# Designing a minibinder against a bacterial heavy metal transport/detoxification protein

Target, a bacterial heavy metal transport/detoxification protein: MIIAQNSNAKANFKVDGVCGMCKVRIENSTIKLKGVKSSKWNVNTGQISLIFNEKKIKLNDIHQFIADLGHDTDKIKAPDLAYNSLDACCKYRDPTVVMDHQ

Starting binder: DLFDDFDEDDFEQIELLIKKLQYMDDEDFDEEDFEFILKKLEKAMKAIKKKKKKSKKYRKKLKKGLKIVRRRMRRRRRR

All structures here are predicted, and each outcome reflects a computed interface score rather than a measurement.

## Design 1

Problem: What does K20E/F36Q do to the starting binder?

Solution: The modelled interaction gets far weaker, and the starting binder remains the working design. Binder K20, in helix 1, hydrogen bonds to the backbone of target I31, L33 and V36, while binder F36, in helix 2, rests on target K37 and I51. The variant cannot be placed reliably on the target. Glutamate cannot donate lysine's hydrogen bonds and glutamine lacks a ring, so either substitution could be responsible.

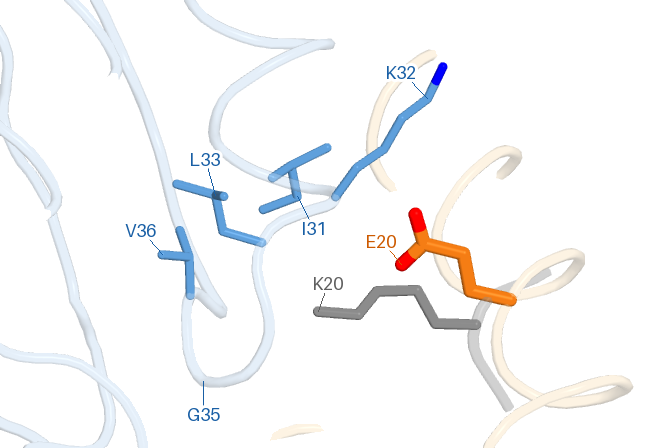
K20E near target I31, L33 and V36, with the variant laid onto the earlier pose, the old side chain gray, the new one orange and target residues blue. Here and below, any dashes link polar atoms that lie close in one sampled model; the text counts only contacts that most of the models share.

## Design 2

Problem: How does E32D, in binder helix 2, compare?

Solution: It is superior by the score and becomes the working design. Binder E32 touches and hydrogen bonds to target S7. D32 keeps the touch and trades the hydrogen bond for a salt bridge with target K55, while binder D28 loses a backbone hydrogen bond to target K56. The shorter acid may sit better among these lysines.

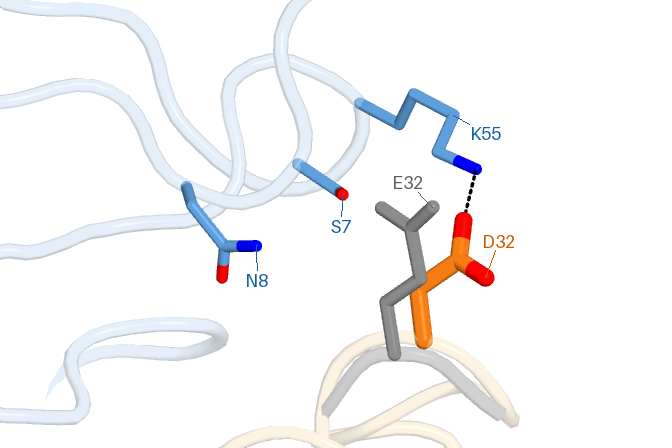
E32D with target S7, N8 and K55.

## Design 3

Problem: What follows from F29V, in the loop between binder helices 1 and 2?

Solution: The modelled interaction weakens, so F29 stays. Its ring lies against target G35, V36 and K37, whereas valine makes no lasting contact, probably for lack of reach. Helix 1 picks up contacts with target N28 and I31, but polar links to target E27, K55 and K56 disappear.

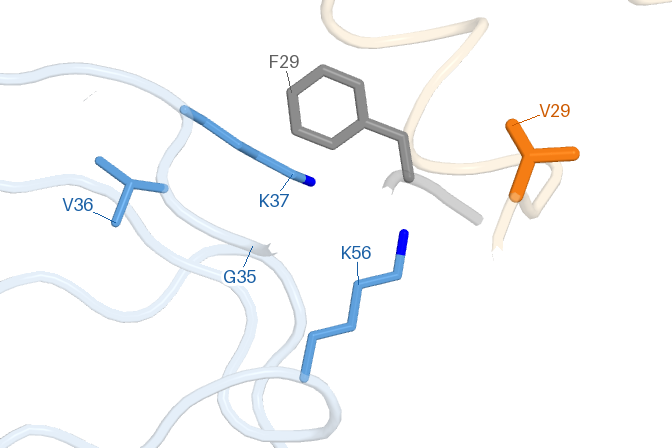
F29V with target G35, V36, K37 and K56.

## Design 4

Problem: How does the binder fare with L16D/F36Y?

Solution: This design is inferior by the score and is set aside. Binder L16, in helix 1, covers target N28 and I31; aspartate reaches only I31, and binder Q13 loses its hydrogen bond to target E27. Y36 keeps phenylalanine's contacts with target K37 and I51. Putting a charge against nonpolar I31 seems the likelier cause, though the substitutions are not tested separately.

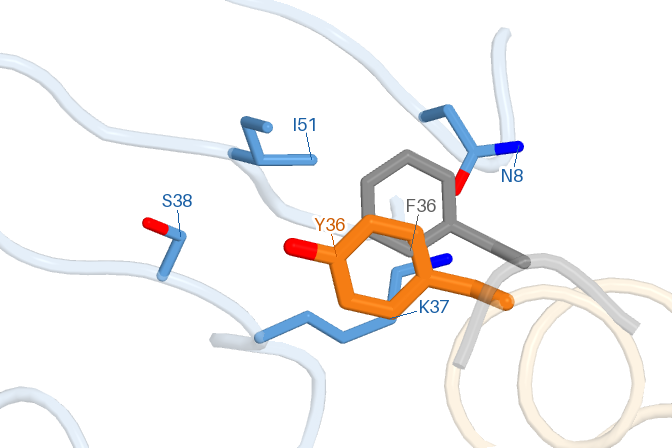
F36Y with target N8, K37, S38 and I51.

## Design 5

Problem: What is the effect of D28N, in the binder loop?

Solution: A much weaker modelled interaction results, and D28 is retained. The aspartate sits against target K34, and both its backbone and side chain hydrogen bond to the backbone of target G35. Asparagine only grazes target K34 and K56. The binder shifts, losing hydrogen bonds to target E27, N53 and K56. Since the two side chains are similar in size, the carboxylate's charge and hydrogen bonding probably matter.

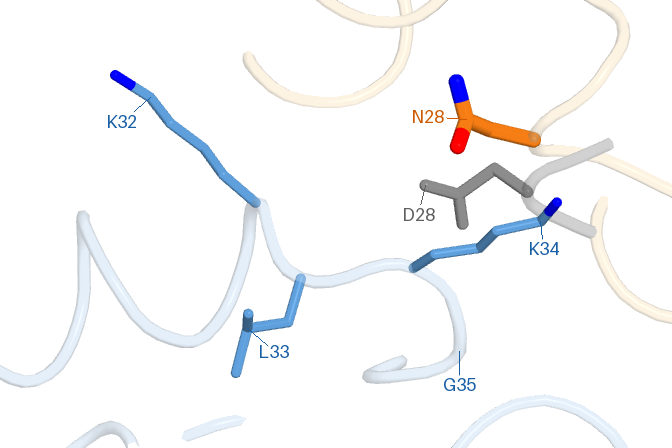
D28N with target K32, L33, K34 and G35.

## Design 6

Problem: Where does E27Y/F36T leave the binder?

Solution: It is far inferior by the score, and the working design stands. Binder E27, in the loop, makes a backbone hydrogen bond to target K56; tyrosine simply leans on that lysine. T36 gives up the ring's contacts with target K37 and I51. The pose moves, creating contacts through binder L2 and K19 but breaking others with target K23, K34 and N53. Losing the ring is a plausible cause, although E27Y may share the blame.

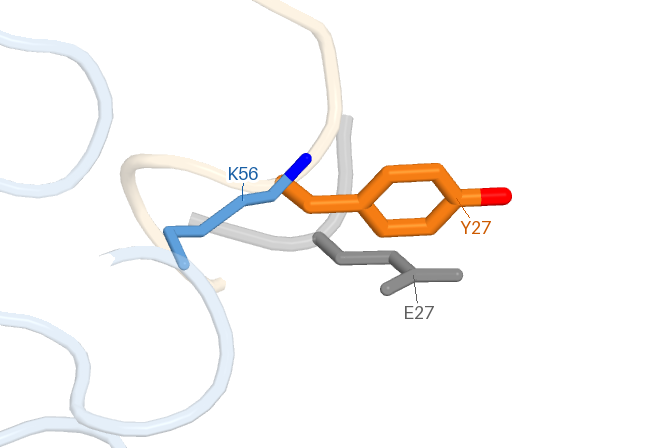
E27Y beside target K56, with the old binder laid onto the new pose.

## Design 7

Problem: What happens with E12N/F36W?

Solution: The modelled interaction gets stronger, and both substitutions enter the working design. Binder W36 keeps the contacts with target K37 and I51 and also reaches target N8, which suggests that the larger ring covers more surface. Neither residue at binder position 12, in helix 1, holds a steady contact. Removing its negative charge could still help, so tryptophan cannot take sole credit.

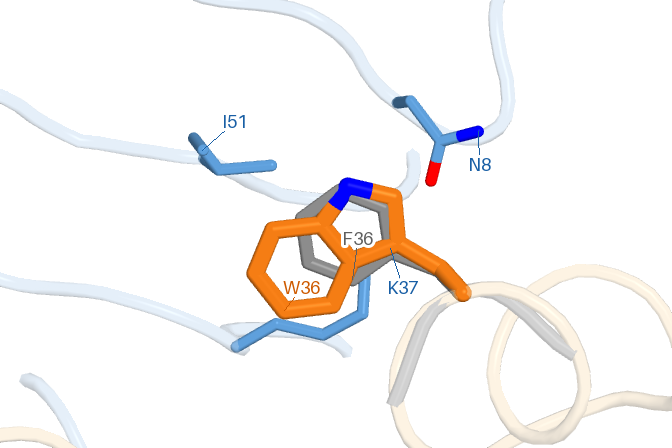
F36W with target N8, K37 and I51.

## Design 8

Problem: How does F29L/W36F compare with the working design?

Solution: It is inferior by the score, so both aromatic residues stay as they are. Like valine, leucine at binder position 29 fails to hold target G35, V36 and K37, and F36 no longer reaches target N8. The binder shifts, gaining salt bridges to target K34 and K56 but losing a backbone hydrogen bond with target G35, among other changes. Reduced aromatic surface at either position could explain the result.

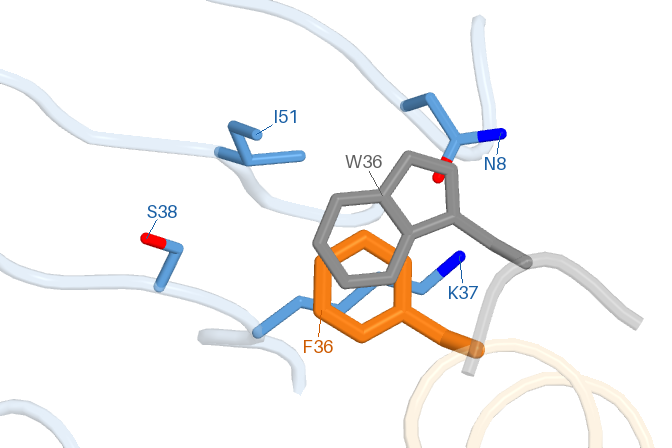
W36F with target N8, K37, S38 and I51.

## Design 9

Problem: What comes of D10A/L17I/W36F/K51Q?

Solution: The modelled interaction becomes much weaker, and none is kept. In binder helix 1, A10 loses the salt bridge to target K40, and I17 only brushes target K37, which leucine contacts steadily. F36 gives up target N8, while binder position 51 has no steady contact either way. The binder loop also loses its hydrogen bonds to target G35 and its contact with V36. Several losses may add up here.

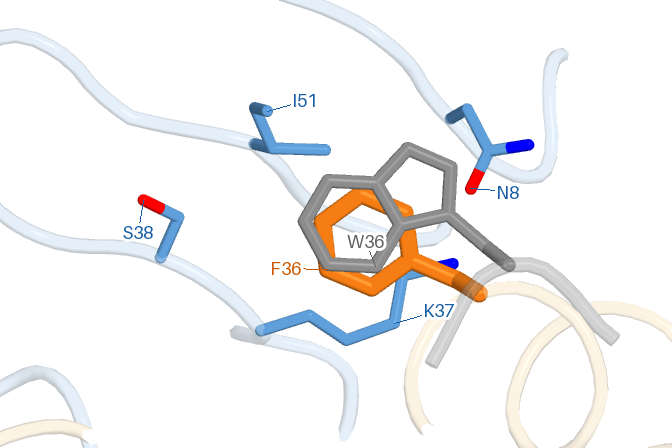
W36F with target N8, K37, S38 and I51.

## Design 10

Problem: What does D10S/W36F/K53I/S55D do?

Solution: By the score it is inferior, leaving the working design unchanged. Binder S10 has only a faint contact with target K40 in place of a salt bridge, and F36 again misses target N8. Binder positions 53 and 55 make no steady contact before or after. Other links to target G35, V36 and K37 also go. The lost charge pair and smaller ring are both plausible causes.

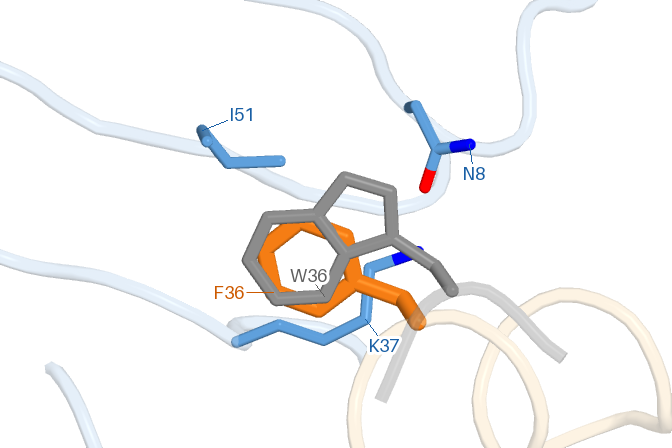
W36F with target N8, K37 and I51.

## Design 11

Problem: What is the result of D9E/K19L/M24H/K46R?

Solution: The modelled interaction strengthens, and all four substitutions are carried forward. In binder helix 1, E9 keeps the salt bridge to target K23 and now touches target K40, though it remains near the like-charged target E27. L19 settles against target N28 and K32. In the binder loop, H24 hydrogen bonds to the backbone of target K32 and contacts K34. The previous residues at 19 and 24 have no steady contact, nor does either residue at 46, in helix 2.

Elsewhere, binder Y23 meets target K32, binder D28 pairs with target K34, and binder N12 replaces Q13 in bonding to target E27. Binder D10 and E27 lose their links to target K40 and K56. Broader coverage around target K32 may explain the gain, but no substitution is isolated.

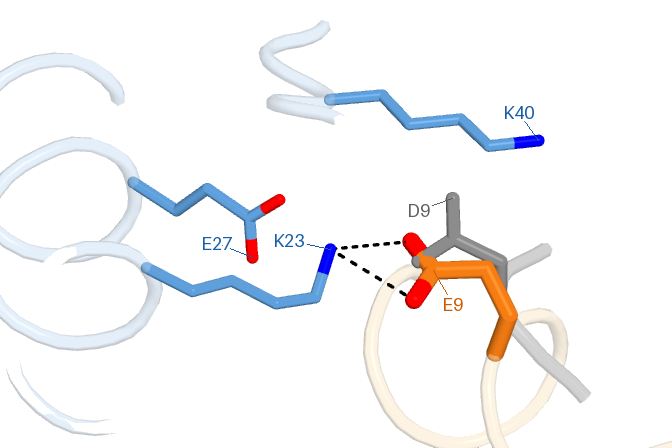
D9E with target K23, E27 and K40.

## Design 12

Problem: What effect does D5Y/F11M have?

Solution: The modelled interaction is about the same, and the pair is not adopted. Binder position 5, in the opening loop, and position 11, in helix 1, make no steady target contact with either set of residues, which probably explains the tolerance.

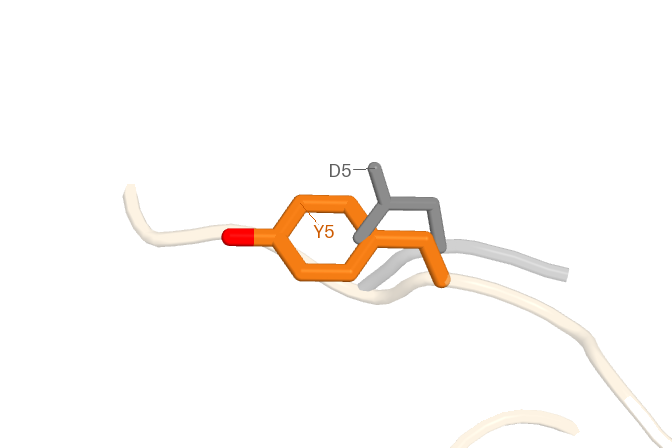
D5Y, with no target residue close enough to draw.

## Design 13

Problem: How does D1M, at the binder's N terminus, fare?

Solution: It is comparable by the score, so D1 remains. Neither aspartate nor methionine engages the target steadily, and the charge at this tip appears to matter little.

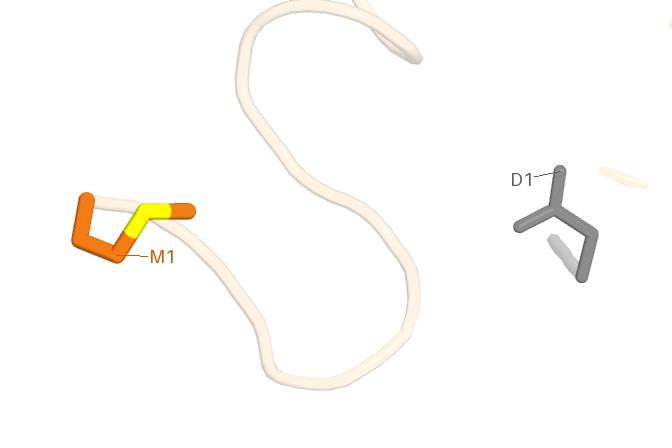
D1M, with the old binder laid onto the new pose and no target residue close enough to draw.

## Design 14

Problem: What does K40M, in binder helix 2, change?

Solution: The modelled interaction holds roughly level, and the working design keeps K40. Although only a turn from binder W36, this position has no lasting target contact as lysine or methionine, so the nonpolar side chain apparently finds nothing to cover.

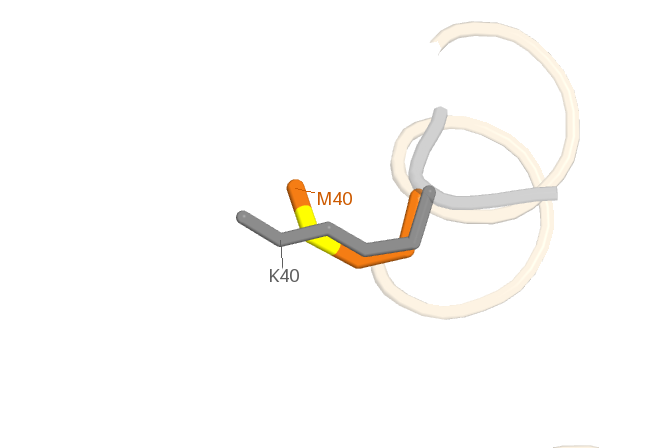
K40M, with no target residue close enough to draw.

## Design 15

Problem: How does the binder respond to N12E/L16G?

Solution: The modelled interaction gets far weaker, and both substitutions are dropped. Binder N12 hydrogen bonds to target E27, whereas E12 puts one negative charge beside another. Binder L16 spans target E27, N28 and I31, but glycine scarcely meets I31 and may also loosen the helix. Repulsion and lost packing could each contribute, evidently outweighing the contacts that binder D10 and L17 gain with target K40 and I31.

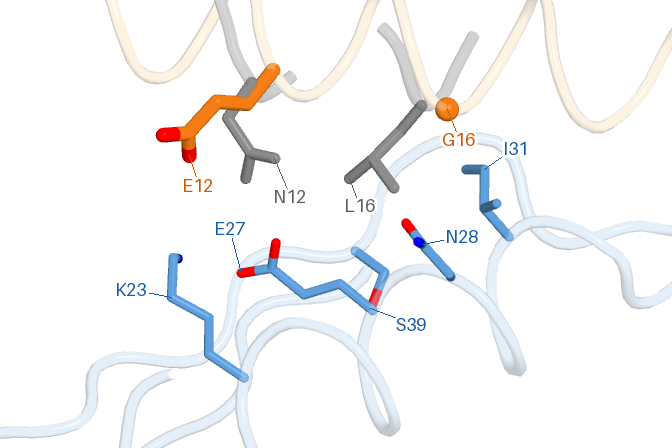
L16G and N12E with target K23, E27, N28, I31 and S39.

## Design 16

Problem: What happens with L19V, in binder helix 1?

Solution: The two designs are about equal by the score, and L19 stays. Leucine touches target N28 and K32, while the shorter valine reaches only K32. This suggests that the N28 contact from this position adds little.

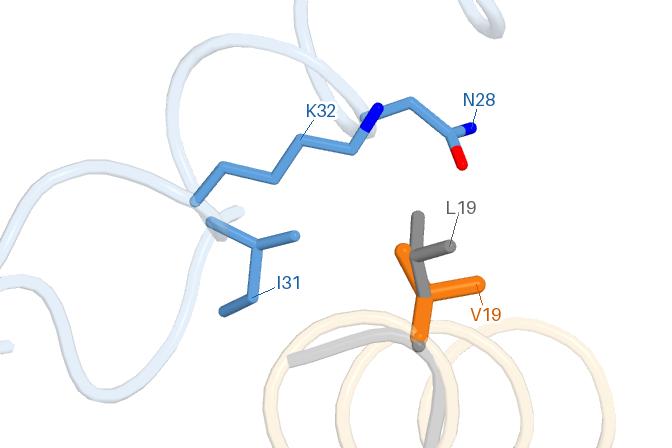
L19V with target N28, I31 and K32.

## The final design

The best overall is design 11, which carries D9E/E12N/K19L/M24H/E32D/F36W/K46R. Its interface is confidently predicted, and its modelled interaction is far stronger than that of the starting binder.

Final binder: DLFDDFDEEDFNQIELLILKLQYHDDEDFDEDDFEWILKKLEKAMRAIKKKKKKSKKYRKKLKKGLKIVRRRMRRRRRR

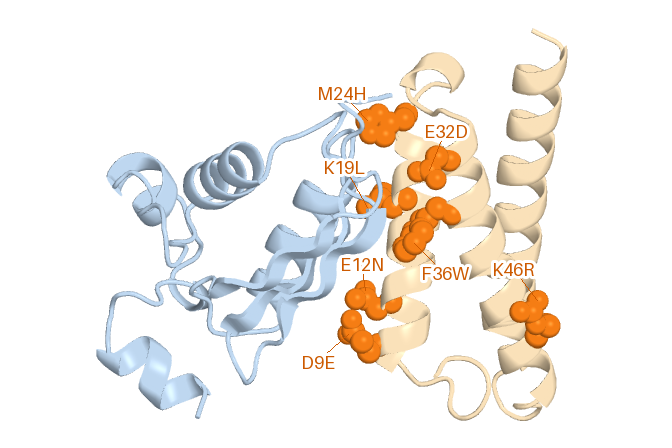
The final complex, with the target pale blue, the binder pale orange and side chains that differ from the start as orange spheres.

## What this target wants from a binder

Along the target helix bearing E27, N28, I31 and K32, the predictions favor leucine at binder position 16 and a neutral hydrogen bond donor at 12. Leucine and valine serve about equally at 19. Binder K20 bonds to the backbone of target I31, L33 and V36, and H24 to that of K32, though neither is tested alone.

Facing the target's lysines, the predictions favor acids. Binder D28, beside target K34, has the clearest support, and aspartate is preferred to glutamate at binder position 32. In the final model, binder E9 pairs with target K23, binder D32 with target K37, and binder D30 and D33 with target K56.

Around target K37, the predictions favor aromatic rings: phenylalanine at binder position 29, and probably tryptophan at 36, where it also covers target I51. Binder positions 1, 5, 11 and 40 appear tolerant.

The changes to avoid are neutralizing binder D28 and shrinking F29. On the evidence of combined substitutions, the predictions also disfavor an acid at binder position 12 or 20, aspartate or glycine at 16, and a small or polar replacement for the ring at 36.